Editing a nanobody against a VRR-NUC domain-containing protein

The target was a VRR-NUC domain-containing protein from Gammaproteobacteria, possibly a single domain of it: MHCVATEHAEQVALMRWAAAAVKRHPDLALLFAIPNGGQRHKLVAAKLRAEGVRPGVPDLFLPAPRGPHHGLFVEMKRTVGGAVSSVQKVWHRELAARGYHVVVCRGWEQAQAAILEYLCMTGVA

The starting binder was a 126-residue nanobody: EVQLQASGGGLVQAGGSLRLSCAASGRTFGDYAMAWFRQAPGKEREFVTAISGLGFIKSYTDSVKGRFTISRDNAKNTVYLEMNSLKPEDTAVYYCATPKNRGYVDVEDEDFYAYWGQGTQVTVSS

Predicted complex (target, then binder):
């Protein structure tokens, strides 16, 4: 149990890979994390909500079109555990309906594979 | 309309191997996930494995990891399941499935899949 990395640790590993891979895949410079609210303090949480932070939005966004897709959203999870909440499922469905590619990834290596796959996508909408 | 045809099942001794195929028609499948589910007699249908549209992502239920390999050939619109080291508990009807929408979300949840093959029987004798 103590060997399973946190979701945070997995996302950090992914972002380190992405930074190192920008020369090979320039659009990775556009990959960014969507704020998740972080802190438990009520004043910080209220501030973030007032600034537009929304529960259930995926963790990462790559706003680079590929084929019929306007961009890629990535939901990060631990390799073991970490359920997709009902709020997250609603977001996944709504984003997919609007032409975004959405992937749920368990661990940074799966997320790396998903991003590389997305960058290879072609086709006409 | 999307149609899926699963084949390749049969009777095999424990420790043996089988290769299942799922031929798809009715759309271009290279953007869509494909999955295998199975249903043993008297049990609910359960997730076995899934593969992303170009094959970069593969997911397996724990009981088949290291024994089963999913792959796809998008030129043939076909998904494969190589099953090795088969056990009697692998006995089931195996169904291939694909979702209505693109993406790689909820791949273990059978409600995510809109199109299902008729299944192919795998029987593993002890």
């Amino acid at each position: 149990m103590h060997c399973v990395a946190t979701e945070h640790a997995e996302q950090v590993a992914l972002m380190r890979w992405a930074a190192a891979a920008v020369k090979r895949h320039p659009d990775l410079a556009l990959l960014f994390a969507i704020p998740n609210g972080g802190q438990r303090h009520k004043l910080v949480a209220a501030k973030l909500r007032a600034e537009g932070v929304r529960p259930g939005v995926p963790d990462l966004f790559l706003p680079a079109p590929r084929g019929p897709h306007h961009g890629l959203f990535v939901e990060m999870k631990r390799t073991v555990g970490g359920a997709v909440s009902s709020v997250q499922k609603v977001w996944h469905r709504e984003l997919a309906a609007r032409g975004y590619h959405v992937v749920v990834c368990r661990g940074w290596e799966q997320a790396q594979a998903a991003i590389l796959e997305y960058l290879c996508m072609t086709g006409v909408a | 309309e999307v149609q899926l045809q699963a084949s390749g099942g049969g009777l095999v001794q424990a420790g043996g191997s089988l290769r299942l195929s799922c031929a798809a028609s009715g759309r271009t499948f290279g953007d869509y996930a494909m999955a295998w589910f199975r249903q043993a007699p008297g049990k609910e249908r359960e997730f076995v494995t899934a593969i992303s549209g170009l094959g970069f992502i593969k997911s397996y239920t724990d009981s088949v990891k290291g024994r089963f390999t999913i792959s796809r050939d998008n030129a043939k619109n076909t998904v494969y399941l190589e099953m090795n080291s088969l056990k009697p508990e692998d006995t089931a009807v195996y169904y291939c499935a694909t979702p209505k929408n693109r993406g790689y979300v909820d791949v273990e949840d059978e409600d995510f899949y809109a199109y299902w093959g008729q299944g192919t029987q795998v029987t593993v004798s002890s």

The site combined a target helix, running through Gln110 to Cys120, with a strand from His101 to Arg106 and its surroundings. The binder's CDR2 loop lay against the helix, hydrogen bonding to target Glu117, while CDR3 ran along the strand. All the complexes were modelled, and the binding outcomes are predictions drawn from them, with nothing measured.

Numbering is sequential along each chain and follows no antibody scheme. Residues below are the binder's unless marked as the target's. Each trial was built on the current lead, the best design up to that point, and compared with it.

1. With threonine in place of both Ser52 and Asn101, predicted affinity was higher than that of the starting design. Thr52 kept serine's hydrogen bond to target Glu117, and position 101 had no stable contact before or after. The difference appeared further along CDR3: the backbones of Arg102 and Gly103 gained hydrogen bonds to target His101, and Gly103 replaced Tyr104 in pairing with the backbone of target Val102. Some packing on target His69 and Val103 was lost. The loop may have settled better along the strand, though neither edit can be credited alone. Both were carried forward.

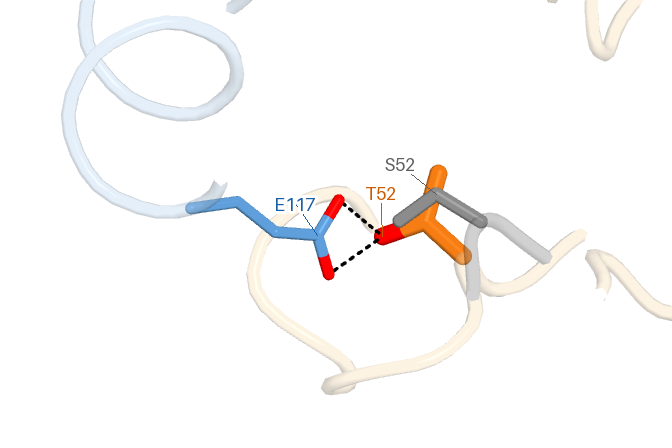
Threonine in place of Ser52 beside target Glu117, with the old side chain gray, the new one orange and the target blue. Here and below, any dashes link polar atoms that lie close in one sampled model; the description keeps to bonds found in a majority of the models.

2. For threonine in place of Leu54 and arginine in place of Tyr104, the prediction was much looser binding. Leu54 had rested against target Glu117 and Cys120, and Tyr104 against target His92, Val102 and Val104. The variant could not be placed reliably, so its contacts are unknown, but more polar side chains plausibly suited both patches poorly.

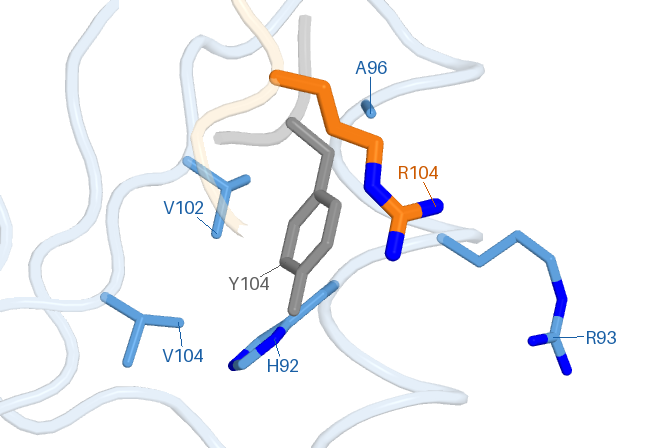
Arginine in place of Tyr104, near target His92, Val102 and Val104.

3. Modelling leucine in place of Phe56, aspartate in place of Gly103 and proline in place of Asp106 suggested far poorer binding. Phe56 had covered target Ala113, Leu116, Glu117 and Cys120, while Asp106 had formed a salt bridge with target Arg106. No dependable complex emerged. Leucine offers less surface than a ring, and proline lacks a charge and restricts the backbone, so there were several possible causes.

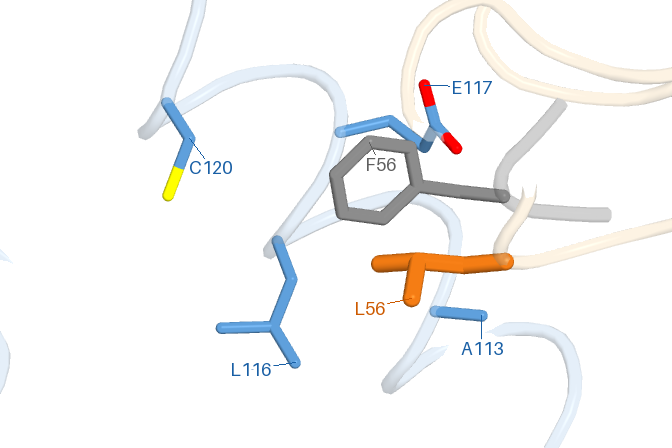
Leucine in place of Phe56, with target Ala113, Leu116, Glu117 and Cys120.

4. When tyrosine was introduced in place of Gly55, glutamine in place of Gly103 and phenylalanine in place of Tyr104, binding was expected to weaken greatly. Both glycines had bonded through their backbones, Gly55 to target Glu117 and Gly103 to target His101 and Val102. The new binding geometry was uncertain. A bulky residue at 55 may have distorted CDR2, but the edits' effects could not be separated.

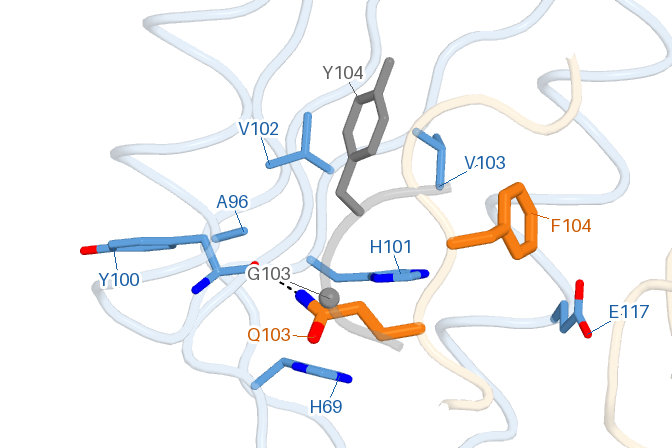
Glutamine in place of Gly103 and phenylalanine in place of Tyr104, near target Ala96, His101 and Val102.

5. The computed consequence of aspartate in place of Ser59 and isoleucine in place of Asp106 was sharply weakened binding. Ser59 had only grazed target Gln110, whereas Asp106 had lain against target Val104 and paired with target Arg106. Losing that charge pair is a reasonable explanation, though there was no trustworthy structure to check it against.

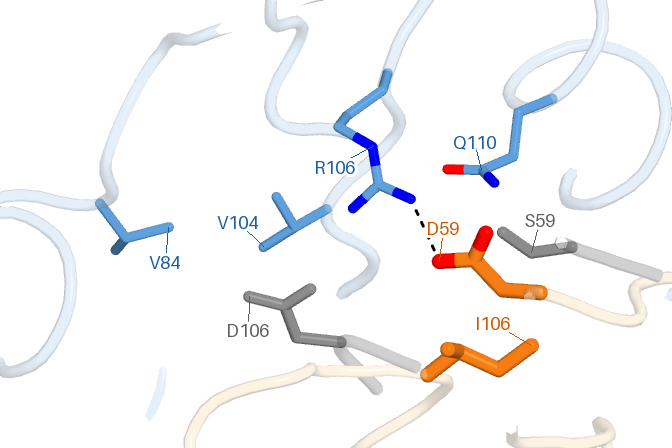
Isoleucine in place of Asp106 and aspartate in place of Ser59, with target Val104, Arg106 and Gln110.

6. This trial put threonine in place of Ile57, histidine in place of Arg102 and asparagine in place of Asp109. The predicted outcome was a large loss of affinity. Ile57 had spanned target Gln110, Ala113 and Ala114, but Thr57 reached only the glutamine, and Phe56 lost its backbone hydrogen bond to target Glu117. Contacts at 102 and 109 were unchanged, which suggests that the target's small, nonpolar alanines needed a larger hydrophobic partner than threonine.

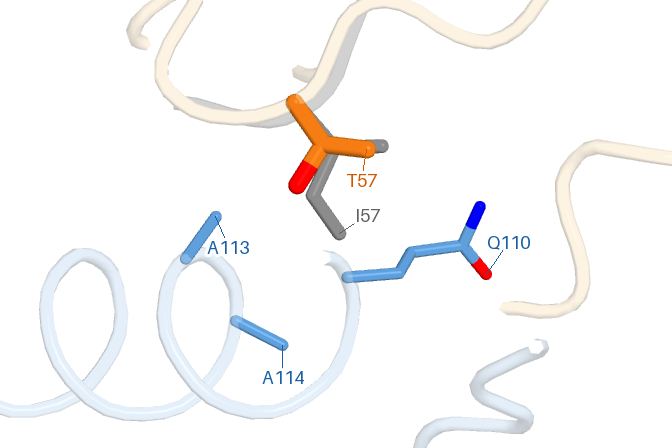
Threonine in place of Ile57, beside target Gln110, Ala113 and Ala114.

7. With asparagine in place of Ser59, isoleucine in place of Val105 and histidine in place of Asp106, modelled affinity was lower than the current lead's. Asn59 gained a hydrogen bond to target Gln110, and Ile105 kept its strand pairing while also reaching target His101. His106 met target Val84 and Val104 but made no salt bridge, and Tyr104 slipped off target Val104. The added contacts apparently did not repay those losses.

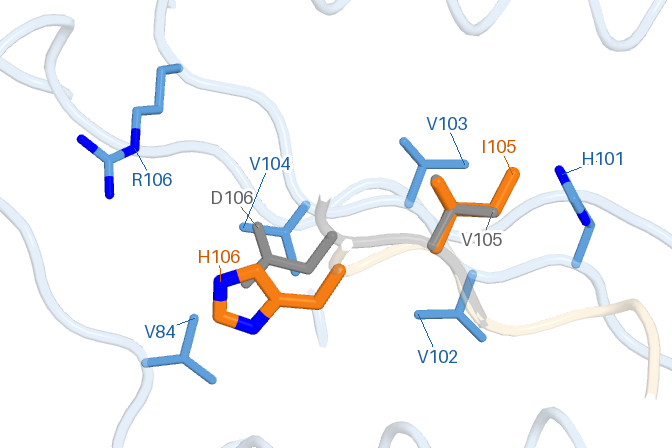
Isoleucine in place of Val105 and histidine in place of Asp106, with target Val84, His101, Val104 and Arg106.

8. For serine in place of Gly103, histidine in place of Tyr104 and serine in place of Glu108, much looser binding was predicted. The variant found no convincing position on the target. The edits shrank the ring that had lain on target His92, Val102 and Val104 and removed an acid that had paired with target Arg106, either of which could have mattered.

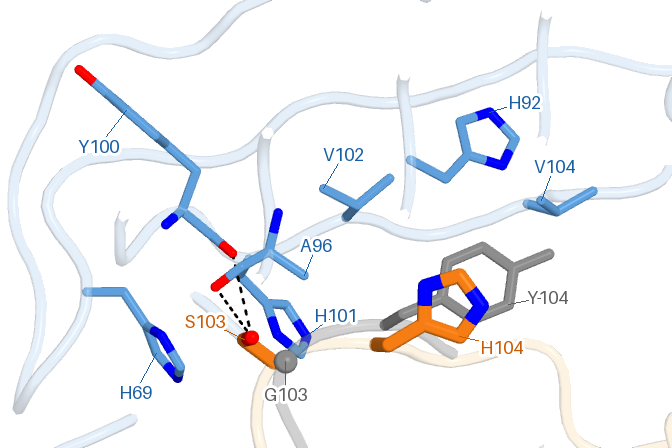
Histidine in place of Tyr104 and serine in place of Gly103, near target His92, His101, Val102 and Val104.

9. Modelling lysine in place of Gly53, tryptophan in place of Leu54 and isoleucine in place of Phe56 pointed to far poorer binding. Lys53 found no lasting partner, and Trp54 traded target Cys120 for Met121. Ile56 held on to target Glu117 but lost the ring's contacts with target Ala113, Leu116 and Cys120, while Gly55 lost its hydrogen bond. Extra bulk at 54 seemingly could not compensate for uncovering this nonpolar face of the helix.

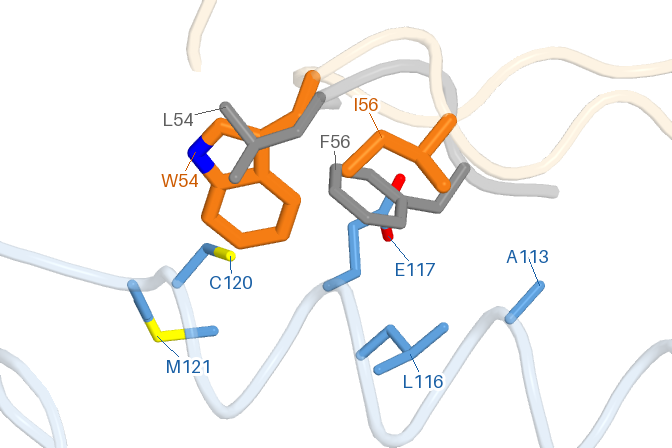
Isoleucine in place of Phe56 and tryptophan in place of Leu54, with target Ala113, Leu116, Glu117, Cys120 and Met121.

10. When lysine went in place of Gly55, glutamine in place of Gly103 and serine in place of Glu108, binding was expected to weaken severely. No reliable pose was obtained. Glycine permits backbone angles that other residues resist, so Lys55 may have disturbed the bond to target Glu117 despite its complementary charge. Serine also could not replace the salt bridge from Glu108 to target Arg106.

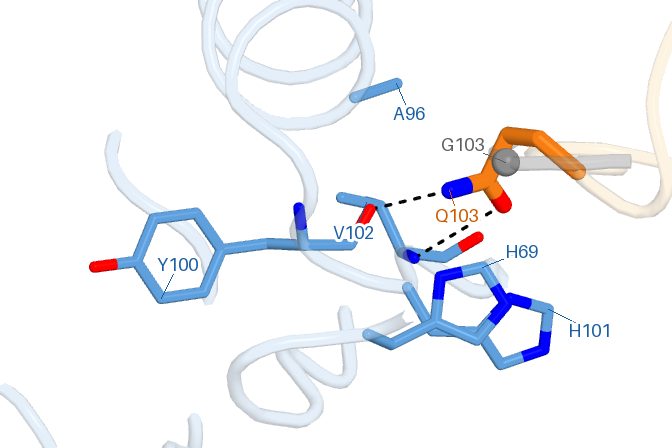
Glutamine in place of Gly103, among target His69, Ala96, Tyr100, His101 and Val102.

11. The computed consequence of methionine in place of Ile57, asparagine in place of Gly103 and aspartate in place of Ala114 was strengthened binding. Asn103 preserved glycine's backbone bonds, and it also nestled against target Ala96 and hydrogen bonded to that residue's backbone. Met57 touched target Gln110 and Ala113 but no longer target Ala114, while the binder's Asp114 made no stable contact. The new reach from 103 is the likeliest explanation, although it was not tested alone. All three edits entered the current lead.

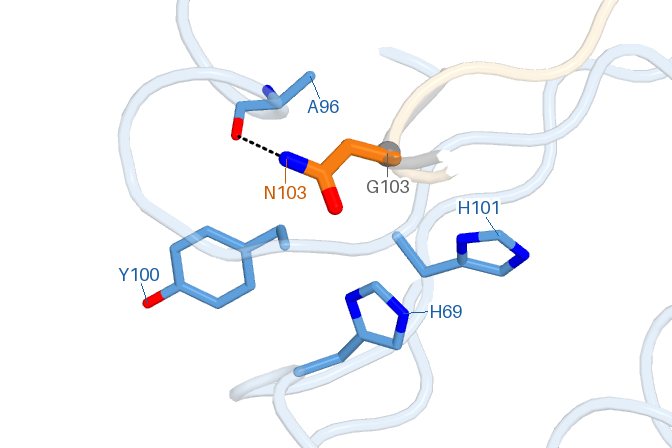
Asparagine in place of Gly103, among target His69, Ala96, Tyr100 and His101.

12. This trial put valine in place of Phe56, tyrosine in place of Asn103 and tryptophan in place of Tyr104. The predicted outcome was a steep loss of affinity. The complex was too uncertain to show new contacts. Valine was probably too short to cover the target helix from Ala113 to Cys120 as Phe56 had, and the part played by the new rings remained unclear.

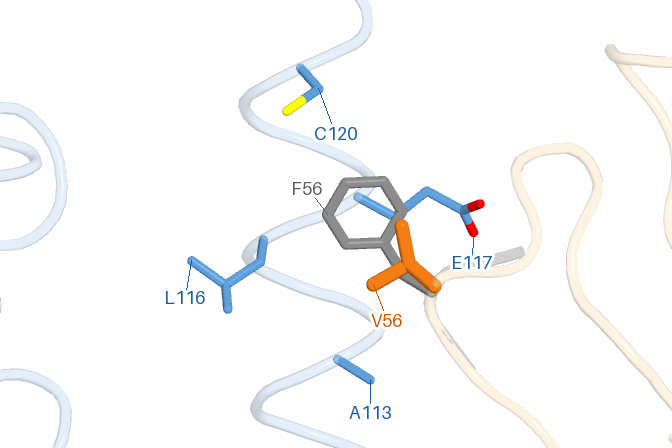
Valine in place of Phe56, laid onto the earlier design's pose beside target Ala113, Leu116, Glu117 and Cys120.

13. With glutamate in place of Gly53 and serine in place of Tyr104, predicted affinity was far below the current lead's. Glu53 brought a negative charge close to target Glu117, where repulsion would be expected. Ser104 merely brushed target His101 and Val102, giving up tyrosine's packing, and Arg102 and Asn103 lost their backbone bonds to the strand. The ring may therefore have helped to hold its neighbours in position.

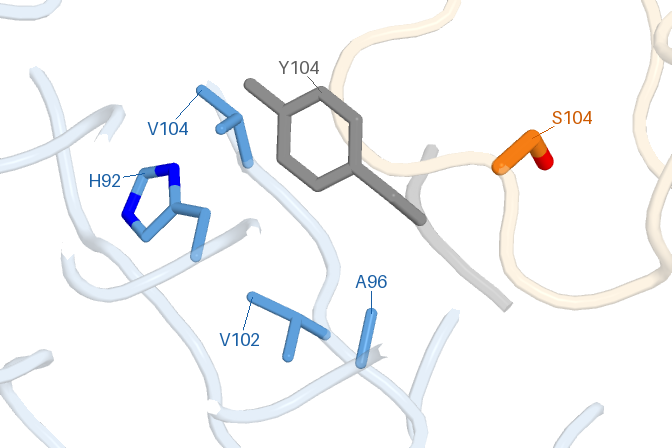
Serine in place of Tyr104, with target His92, Ala96, Val102 and Val104.

14. For phenylalanine in place of Leu54, alanine in place of Gly55 and tryptophan in place of Phe56, the prediction was a much looser hold on the target. The backbones at 54 and 55 had bonded to target Glu117, with Phe56 lying alongside. Enlarging all three may have crowded this close fit, though the variant's placement was unresolved.

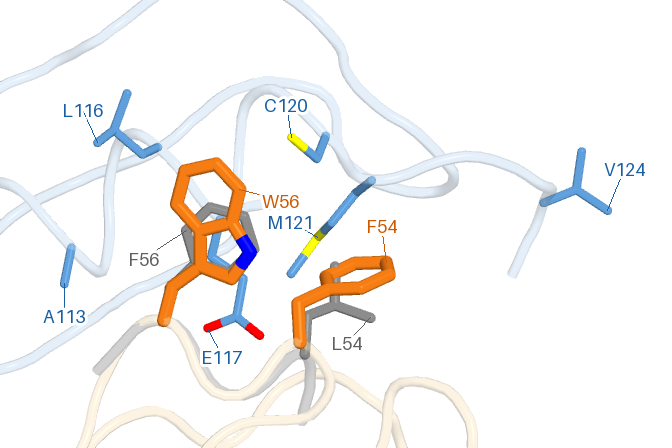
Phenylalanine in place of Leu54 and tryptophan in place of Phe56, near target Leu116, Glu117, Cys120 and Met121.

15. Modelling valine in place of Arg102, asparagine in place of Tyr104 and aspartate in place of Val105 suggested much poorer binding. Val105 had paired with the backbone of target Val102 and Val104 and leaned on target Val103. No credible arrangement was found for the variant. Burying a charge against these valines would probably be costly, as would losing the ring at 104.

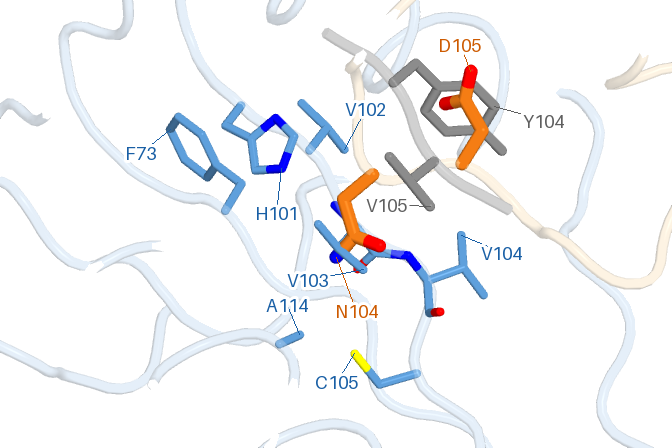
Aspartate in place of Val105 and asparagine in place of Tyr104, laid onto the earlier design's pose along target His101 to Cys105.

16. When serine was introduced in place of Met57, asparagine in place of Arg102 and methionine in place of Asp106, binding was expected to weaken greatly. Ser57 only skimmed the helix, while Asn102 retained the backbone bond to target His101. Met106 lay against target Val84, Lys89 and Val104 but could form no salt bridge, and Tyr104 lost touch with target Val104. As in trial 7, wider packing at 106 apparently failed to offset the losses.

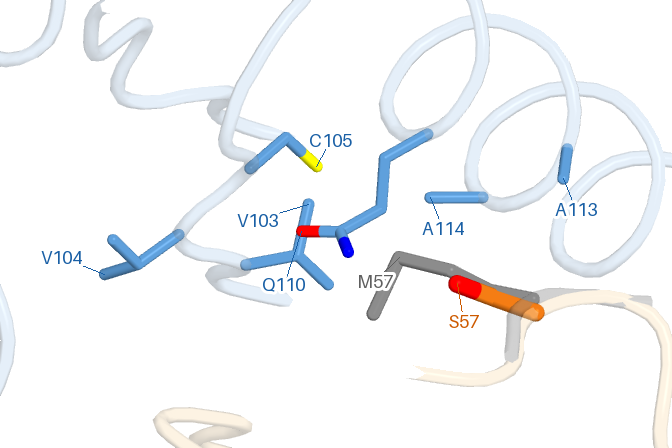
Serine in place of Met57, near target Val103, Gln110, Ala113 and Ala114.

17. The computed consequence of asparagine in place of Asp31, serine in place of Phe56 and tyrosine in place of Glu108 was far weaker binding. Position 31 lost only a glancing contact with target Val124, but Ser56 kept just target Glu117 from the ring's broad footprint. Tyr108 hydrogen bonded to target Gln110 and stayed against target Arg106, yet neither it nor Asp106 now formed a salt bridge there. Both loops probably contributed to the decline.

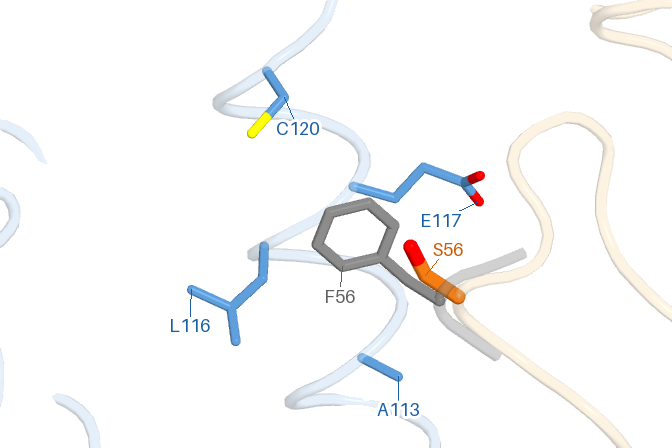
Serine in place of Phe56, with target Ala113, Leu116, Glu117 and Cys120.

18. This trial put serine in place of Gly30, phenylalanine in place of Asn103 and leucine in place of Val107. The predicted outcome was a gain of affinity. Positions 30 and 107 had no stable contacts before or after. Phe103 gave up asparagine's hydrogen bond to target Ala96 but kept the backbone bonds and spread across target Pro68, His69, Ala96 and Gly99. Elsewhere, Met57 reached target Val103, Arg102 met target Pro68, and the Lys58 backbone bonded to target Gln110. The ring plausibly filled spare room beside the strand, although the other edits may have helped indirectly. All three were kept.

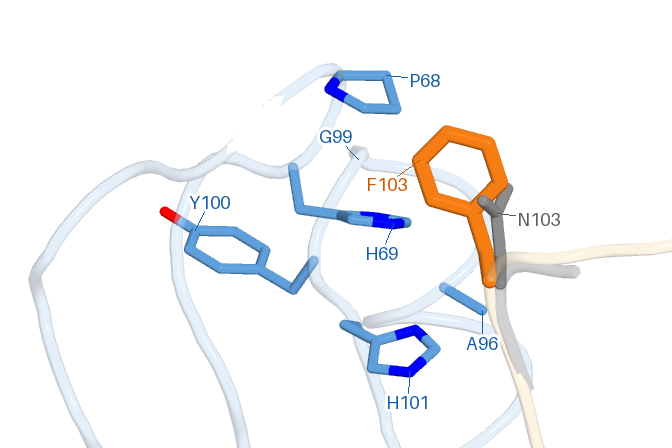
Phenylalanine in place of Asn103, among target Pro68, His69, Ala96 and Gly99.

The best design combined the edits of trials 1, 11 and 18. Its interface was modelled with confidence, and it was predicted to bind far better than the starting nanobody: EVQLQASGGGLVQAGGSLRLSCAASGRTFSDYAMAWFRQAPGKEREFVTAITGLGFMKSYTDSVKGRFTISRDNAKNTVYLEMNSLKPEDTAVYYCATPKTRFYVDLEDEDFYDYWGQGTQVTVSS

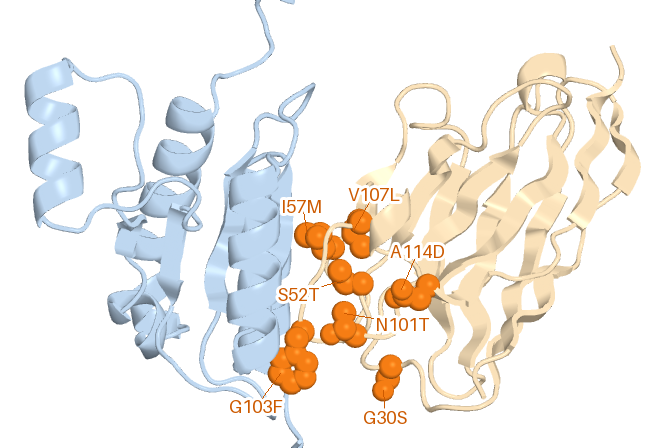
The whole final complex, with the target pale blue, the binder pale orange and side chains that differ from the start as orange spheres.

Because edits always came in groups, the preferences at individual positions are inferences. On the helix, the predictions favored hydrogen bonds to target Glu117 from a small hydroxyl side chain at 52 and from the backbones of Leu54 and Gly55. They also favored phenylalanine at 56 and a sizeable hydrophobic residue, isoleucine or methionine, at 57.

Along the strand, they favored backbone hydrogen bonds from 102, 103 and 105, supported by tyrosine at 104 and valine at 105. Position 103 had room for asparagine or phenylalanine, though other replacements there appeared in variants that fared poorly. Acids at 106 and 108 complemented target Arg106, and Asp109 paired with target Lys89 in the best design.

The predictions disfavored variants that replaced Phe56, Tyr104 or the glycines at 53 and 55, put a small polar residue at 57 or a charge at 105, or removed the acids facing target Arg106.